The starting design is a 76-residue minibinder set against a DUF1993 domain-containing protein from sordariomyceta. The structures are models, and every verdict on binding comes from computed interface scores, not from experiment.

Target sequence: MADINIHDITIGIYTKGLTVLLHILQKSAAHPDASTFPAARLIDDMLPLSFHVQSVSHTVCKSLRKLGLDNIPDMQDSECTMEEVIARVERTLELVRGVGAETMDGREGVRVRMPGGDVSGKQFVLGFAVPNFFFHLQTVYAILRMRGVGLGKEDYLTGWAGEWDREV

Starting design: MSDRERYEEIYELLKKVAEKDFPEIDEEKKEALVEKLTMKAMRIYKDNGVLPKDVLADIAEELVDALEEAEEEEEE

Structure prediction before any mutation:
């Protein structure tokens, strides 16, 4: 039985999650009210959809930088249309798909500097980065669902199964 | 709360992070980085009308990253 490694819990999760986010955004862009979605928020004291998409992207990039990878792009936070947020997700997905398992080997043990002290790469990923990634991803889903986009749990879950050629 | 009061509250919070985690970095450089990240937080607030605590925590992490880079530059 193969062990779960740092690549599985970073690149593996991010690749599937970004693919799901892309699908959700693309489906939502067809909605007649789509021009209102980048500025939409779940409640007044949370930030808009565009911020949450940016935060997904930043969480991915921060994970790679904190785990010691070089040449991770610094994406500007300027999106105000659905086309622009989709393009950002596409750029983030391309970055993640370029990272192989050998690149990630051993990085679960790197030292990650955080406010208040150091943690291991594994602690950073499992205790902050992955939960943060899902928080923002789910917030995007929730905003769009609240705004009347015909999203269901299948739109979210099918992408995680990938292209399984099986029936339940 | 006024913009000035909000700026000062954020500045003090970020300054405490910098002092605790990077006590040996040059004081002028430390203060410049704290001011830079405080201004970033204020722009988010002004653009969106709100500054959530988790976003401020993200800013604090960015400050740590910038201070870490500054610390590496001071080592020869």
């Amino acid at each position: 039985m193969a062990d779960i490694n740092i690549h599985d819990i970073t690149i593996g999760i991010y690749t599937k999650g970004l693919t799901v986010l892309l699908h959700i955004l693309q489906k939502s862009a067809a909605h007649p009210d789509a021009s209102t979605f980048p500025a939409a928020r779940l409640i007044d004291d949370m930030l808009p959809l565009s911020f949450h998409v940016q935060s997904v992207s930043h969480t991915v990039c921060k994970s790679l930088r904190k785990l010691g990878l070089d040449n991770i792009p610094d994406m500007q936070d300027s999106e105000c249309t659905m086309e622009e947020v989709i393009a950002r997700v596409e750029r983030t997905l391309e970055l993640v798909r370029g990272v192989g398992a050998e690149t990630m080997d051993g990085r679960e043990g790197v030292r990650v500097r955080m406010p208040g002290g150091d943690v291991s790469g594994k602690q950073f990923v499992l205790g902050f980065a992955v939960p943060n990634f899902f928080f923002h991803l789910q917030t995007v889903y929730a905003i769009l669902r609240m705004r009347g986009v015909g999203l269901g749990k299948e739109d979210y879950l099918t992408g995680w199964a990938g292209e399984w050629d099986r029936e339940v | 709360m006024s913009d000035r009061e909000r700026y000062e509250e954020i500045y003090e919070l970020l300054k405490k992070v910098a002092e605790k985690d990077f006590p040996e970095i040059d004081e002028e450089k430390k203060e410049a980085l704290v001011e830079k990240l405080t201004m970033k937080a204020m722009r988010i607030y002004k653009d969106n009308g709100v500054l959530p605590k988790d976003v401020l925590a993200d800013i604090a992490e960015e400050l740590v990253d910038a201070l870490e880079e500054a610390e590496e530059e001071e080592e020869e």

The binder's helix 3 does much of the touching. Its V55 rests on target F51, while E61, V64 and E68 lie along the target's R113–P115 stretch. E61, D65 and E71 form salt bridges with target K62, K66 and R113, respectively. Near the end of binder helix 1, D21 and F22 meet target R113, and D21 also reaches G116. Elsewhere, binder N48, V50 and P52 gather around target L47. All mutations below are in the binder.

## Design 1: V55K/D65E

Both positions are in helix 3, where V55 lies against target F51 and D65 pairs with target K66. The calculation strongly disfavors this design relative to the start, and no reliable bound arrangement emerges. A charged lysine may be a poor replacement for valine beside an aromatic ring, but the longer acid at 65 could also be responsible.

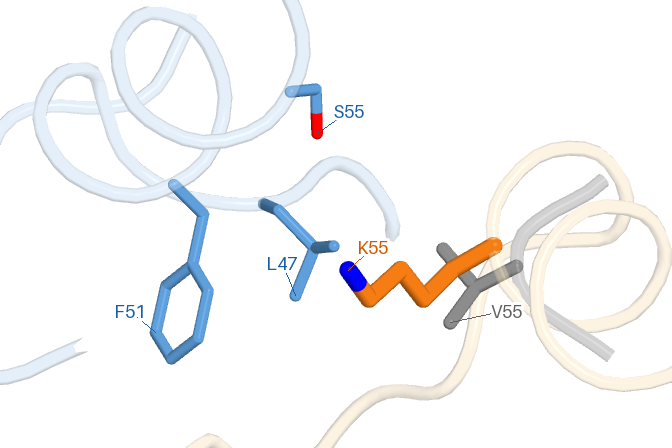
V55K near target L47, F51 and S55, with the old side chain in gray, the new one in orange and target residues in blue. These views use one predicted model apiece and draw its polar contacts as dashes; the text goes by what most predictions agree on, which may be fewer bonds.

## Design 2: E68W/E71W

These helix 3 glutamates both meet target R113, E68 by packing and E71 through a salt bridge. With two tryptophans, the design scores about level with the start, which is retained. W68 still lies against R113, but W71 finds no lasting partner. Binder D21 and F22 lose their contacts, while E61 gains a salt bridge to target K66. Gains and losses may offset each other.

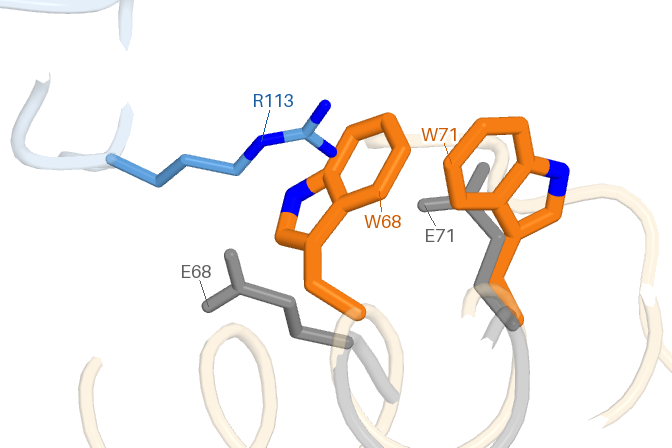
E68W/E71W shown with target R113.

## Design 3: N48H/K53E

N48, in helix 2, makes a backbone hydrogen bond with target R41 and leans on L47. K53, in helix 3, has no persistent target contact. The calculation has no real preference between this design and the start, so neither mutation is kept. H48 preserves both interactions and adds target P48, and E53 stays out of the interface. Histidine appears to be an adequate substitute for asparagine.

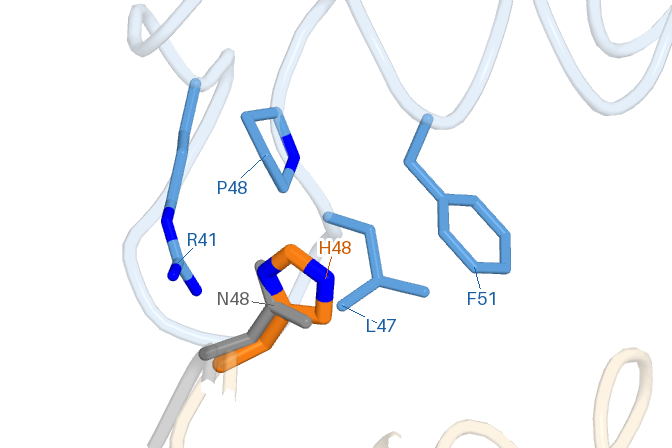
N48H among target R41, L47, P48 and F51.

## Design 4: P52D/E68D

P52 sits in the loop before helix 3, against target L47, and E68 lies along target R113. This design scores below the start. D52 leaves L47 and only grazes target D45 and M46. D68 gains a salt bridge to R113, and binder V55 and E61 pick up contacts with target L47 and K66. Trading a rigid, nonpolar proline for an acid near target D45 plausibly outweighs these gains, though neither mutation is tested alone.

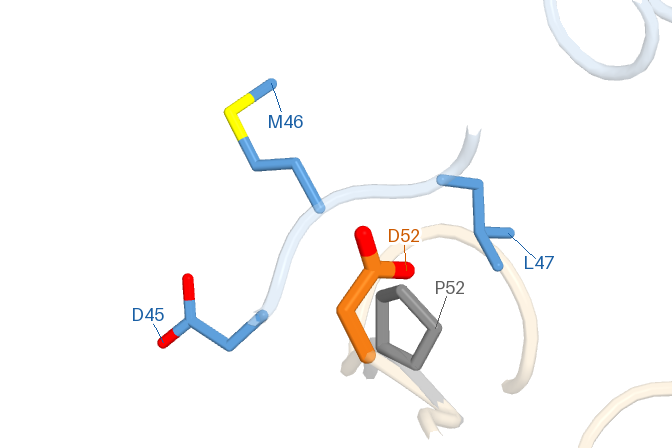
P52D beside target D45, M46 and L47.

## Design 5: N48D

Aspartate replaces the asparagine that contacts target R41 and L47. By the score, the result is far inferior to the start, and the model cannot place the binder with confidence. The two side chains have almost the same shape, so the likely cause is the negative charge, or the lost amide donor, near a target loop that carries D44 and D45.

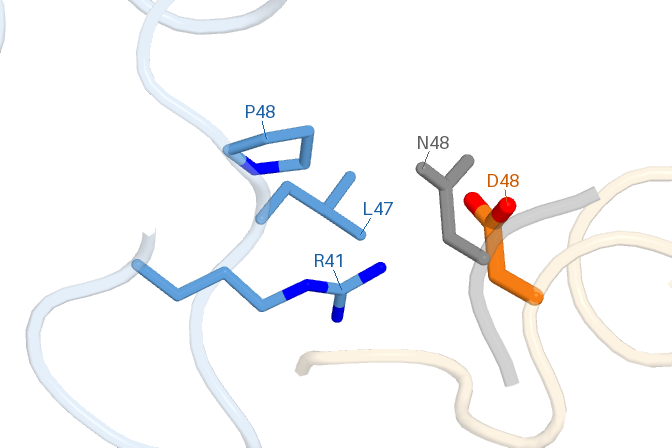
N48D with target R41, L47 and P48.

## Design 6: E61I

E61, in helix 3, forms a salt bridge with target K62 while lying against M114 and P115. The calculation favors isoleucine over the starting glutamate, making this the best design so far. I61 gives up the salt bridge but packs against K62, keeps M114 and P115, and reaches target F128. This patch is largely nonpolar, counting the lysine's carbon chain, so a branched hydrocarbon probably suits it better than a carboxylate.

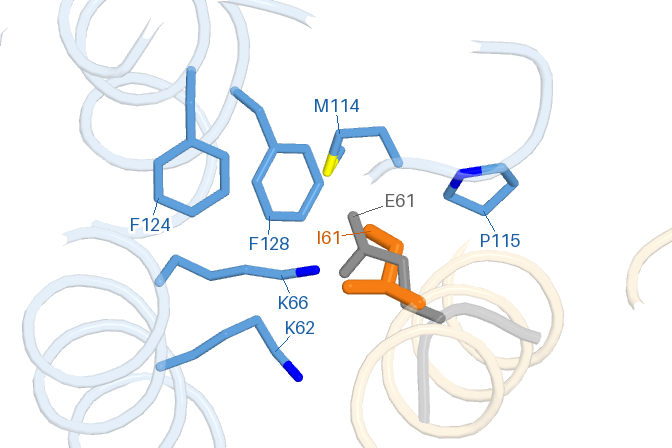
E61I among target K62, K66, M114, P115, F124 and F128.

## Design 7: E62G

On the E61I background, glycine replaces a helix 3 glutamate that only brushes target K62. The score is essentially unchanged, and the mutation is dropped. G62 is just as marginal a contact, suggesting that the glutamate adds little.

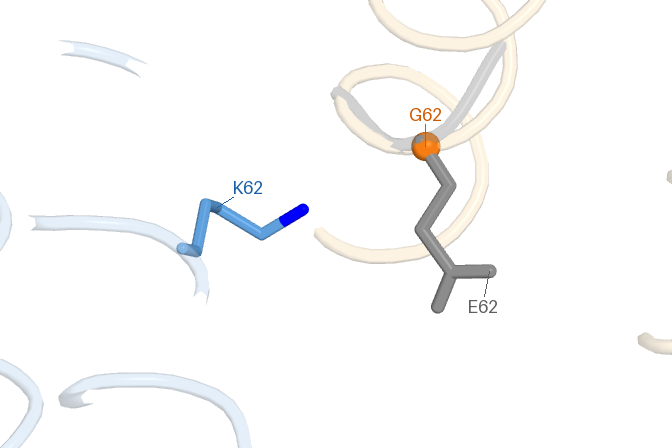
E62G next to target K62.

## Design 8: A60S/V64A

In helix 3, A60 skims target P115, and V64 now sits against target R113, M114 and P115. The pair scores far below the best design so far. S60 remains peripheral, while A64 keeps only P115. Lost packing at 64 is the likelier cause, although a polar serine with lower helix propensity may contribute.

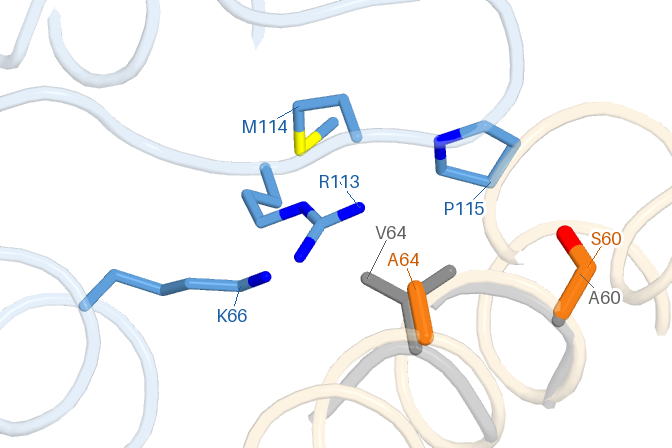
V64A and A60S with target K66, R113, M114 and P115.

## Design 9: K20R/E62D

K20, in helix 1, has no stable target partner, and binder E62 is barely in reach of target K62. This design is superior by the score, and both mutations join E61I in the best design so far. D62 forms a salt bridge with K62, R20 lightly touches target P115 and G116, and binder I44 gains contact with target L47. The shorter acid may present its charge better to the lysine, but the two mutations are not separated here.

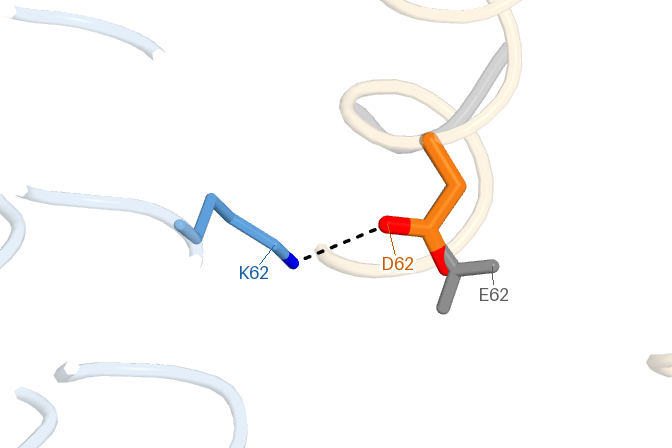
E62D next to target K62.

## Design 10: F22W/V64Q

F22, in the loop after helix 1, rests on target R113, and V64 covers target R113–P115. The calculation disfavors this pair by a wide margin against the best design so far. Both new residues keep the same partners, and binder D58 gains a backbone hydrogen bond with target K62. However, D21 loses its bond to target G116, and I44 leaves target L47. A polar glutamine may fit poorly where valine sat, or the bulky tryptophan may disturb neighboring D21.

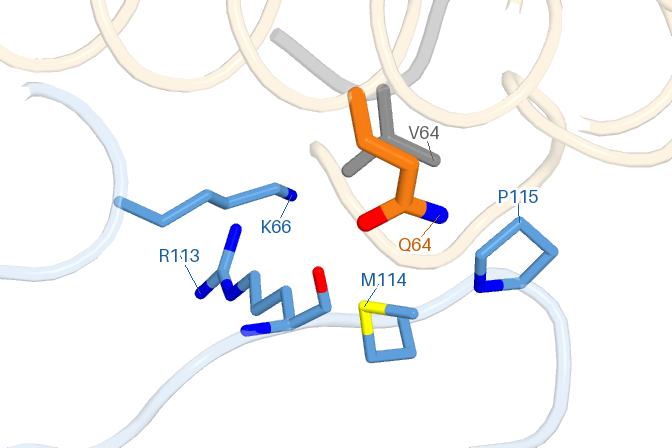
V64Q with target K66, R113, M114 and P115.

## Design 11: N48R/D65E

N48 contacts target R41 and L47, while D65 both packs and pairs with target K66. The design is much inferior by the score to the best so far. R48 keeps the asparagine's contacts and adds target P48, but I44 loses target L47. E65 gives up the salt bridge and only skims target R65 and K66. D65E also appears in the strongly disfavored design 1, which casts suspicion on the longer acid without isolating it.

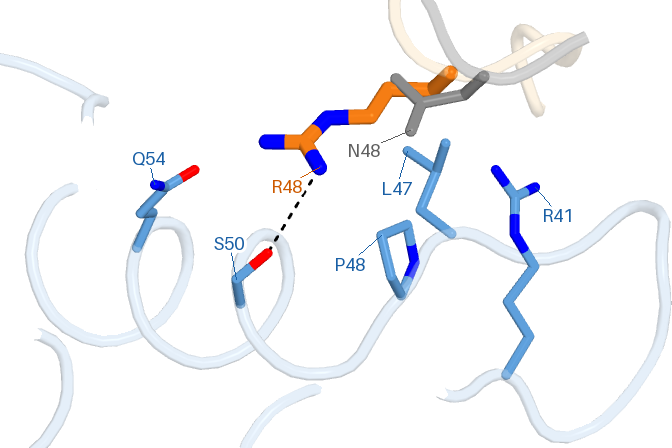
N48R near target R41, L47, P48, S50 and Q54.

## Design 12: K16R

K16, in helix 1, makes no sustained contact with the target. Arginine scores on a par with the best design so far and is not adopted. It also finds no partner, as might be expected of a conservative swap away from the interface.

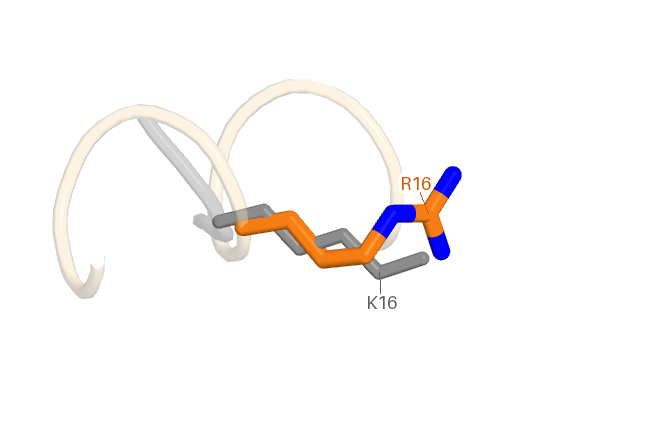
K16R, with no target residue close enough to be drawn.

## Design 13: N48H

Histidine alone now replaces the asparagine beside target R41 and L47. The calculation neither favors nor disfavors it, and N48 stays. H48 keeps those contacts and adds target P48, while binder I44 loses target L47. Position 48 seems to tolerate this larger, mostly uncharged side chain much better than aspartate.

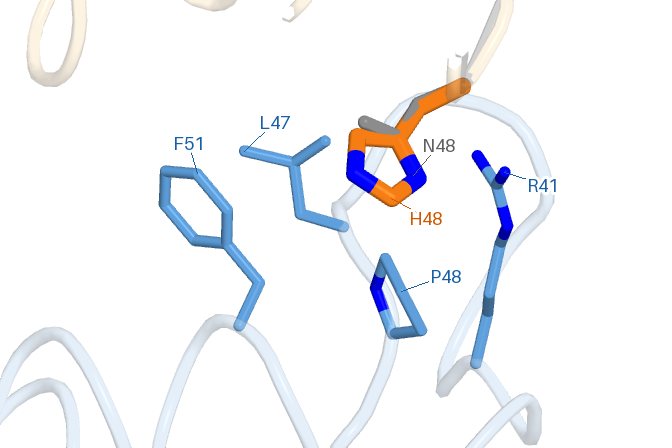
N48H with target R41, L47, P48 and F51.

## Design 14: R20E/N48H

R20 is at the fringe of target P115 and G116, and N48 meets target R41 and L47. Together the mutations score about the same as the best design so far, and neither is kept. E20 has no lasting contact, and the changes around H48 and I44 repeat design 13. Since reversing the charge at 20 costs little, the gain in design 9 more probably comes from D62.

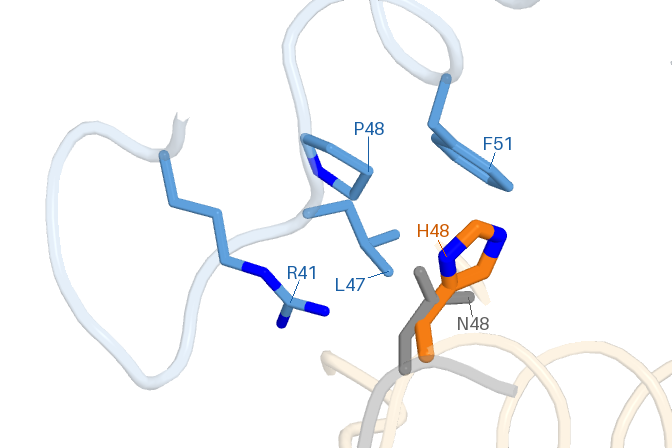
N48H, from the R20E/N48H design, near target R41, L47, P48 and F51.

## Design 15: D54S/D58E

Both helix 3 aspartates make only glancing contacts, D54 with target F135 and H136, and D58 with target K62, F128, N132 and H136. This design scores above the best so far and replaces it. E58 packs against F128 and hydrogen-bonds to N132, S54 has no steady partner, and I44 loses target L47. Glutamate's extra reach offers a reasonable explanation, though removing the charge at 54 may also help.

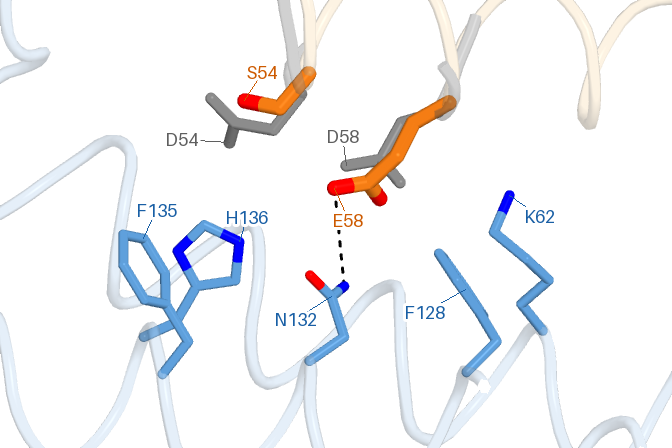
D58E and D54S with target K62, F128, N132, F135 and H136.

## The resulting design

Design 15 is the best overall, carrying K20R/D54S/D58E/E61I/E62D. It scores far above the start, and its interface is predicted with confidence.

Final design: MSDRERYEEIYELLKKVAERDFPEIDEEKKEALVEKLTMKAMRIYKDNGVLPKSVLAEIAIDLVDALEEAEEEEEE

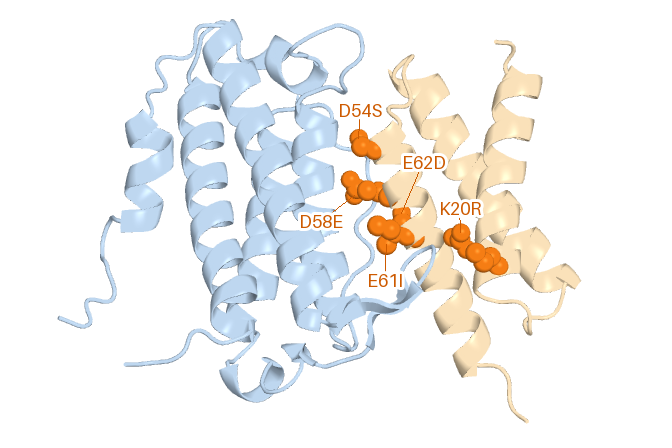
The final complex, with the target in pale blue, the binder in pale orange and side chains that differ from the start as orange spheres.

## What this target wants

The predictions favor nonpolar packing on target M114, P115 and F128, bordered by well-placed acids. Isoleucine at binder position 61 is the one gain traced to a single mutation. Valine at 64 appears important too, since both designs that shrink it or make it polar score far lower, albeit alongside other mutations. Acid length seems to matter: the best model uses E58 for target N132 and F128, D62 for target K62, and D65 for target K66.

At the target's L47 and F51 patch, the predictions favor retaining binder P52 and V55, alongside I44 and V50, with asparagine or histidine at 48. Around target R113, binder D21, F22, E68 and E71 make contacts, though several can be exchanged for others at little predicted cost. Positions 16, 20 and 53 look permissive.

The clearest thing to avoid is aspartate at 48. Charges at 52 and 55, and glutamate at 65, are also suspect, on the weaker evidence of paired mutations.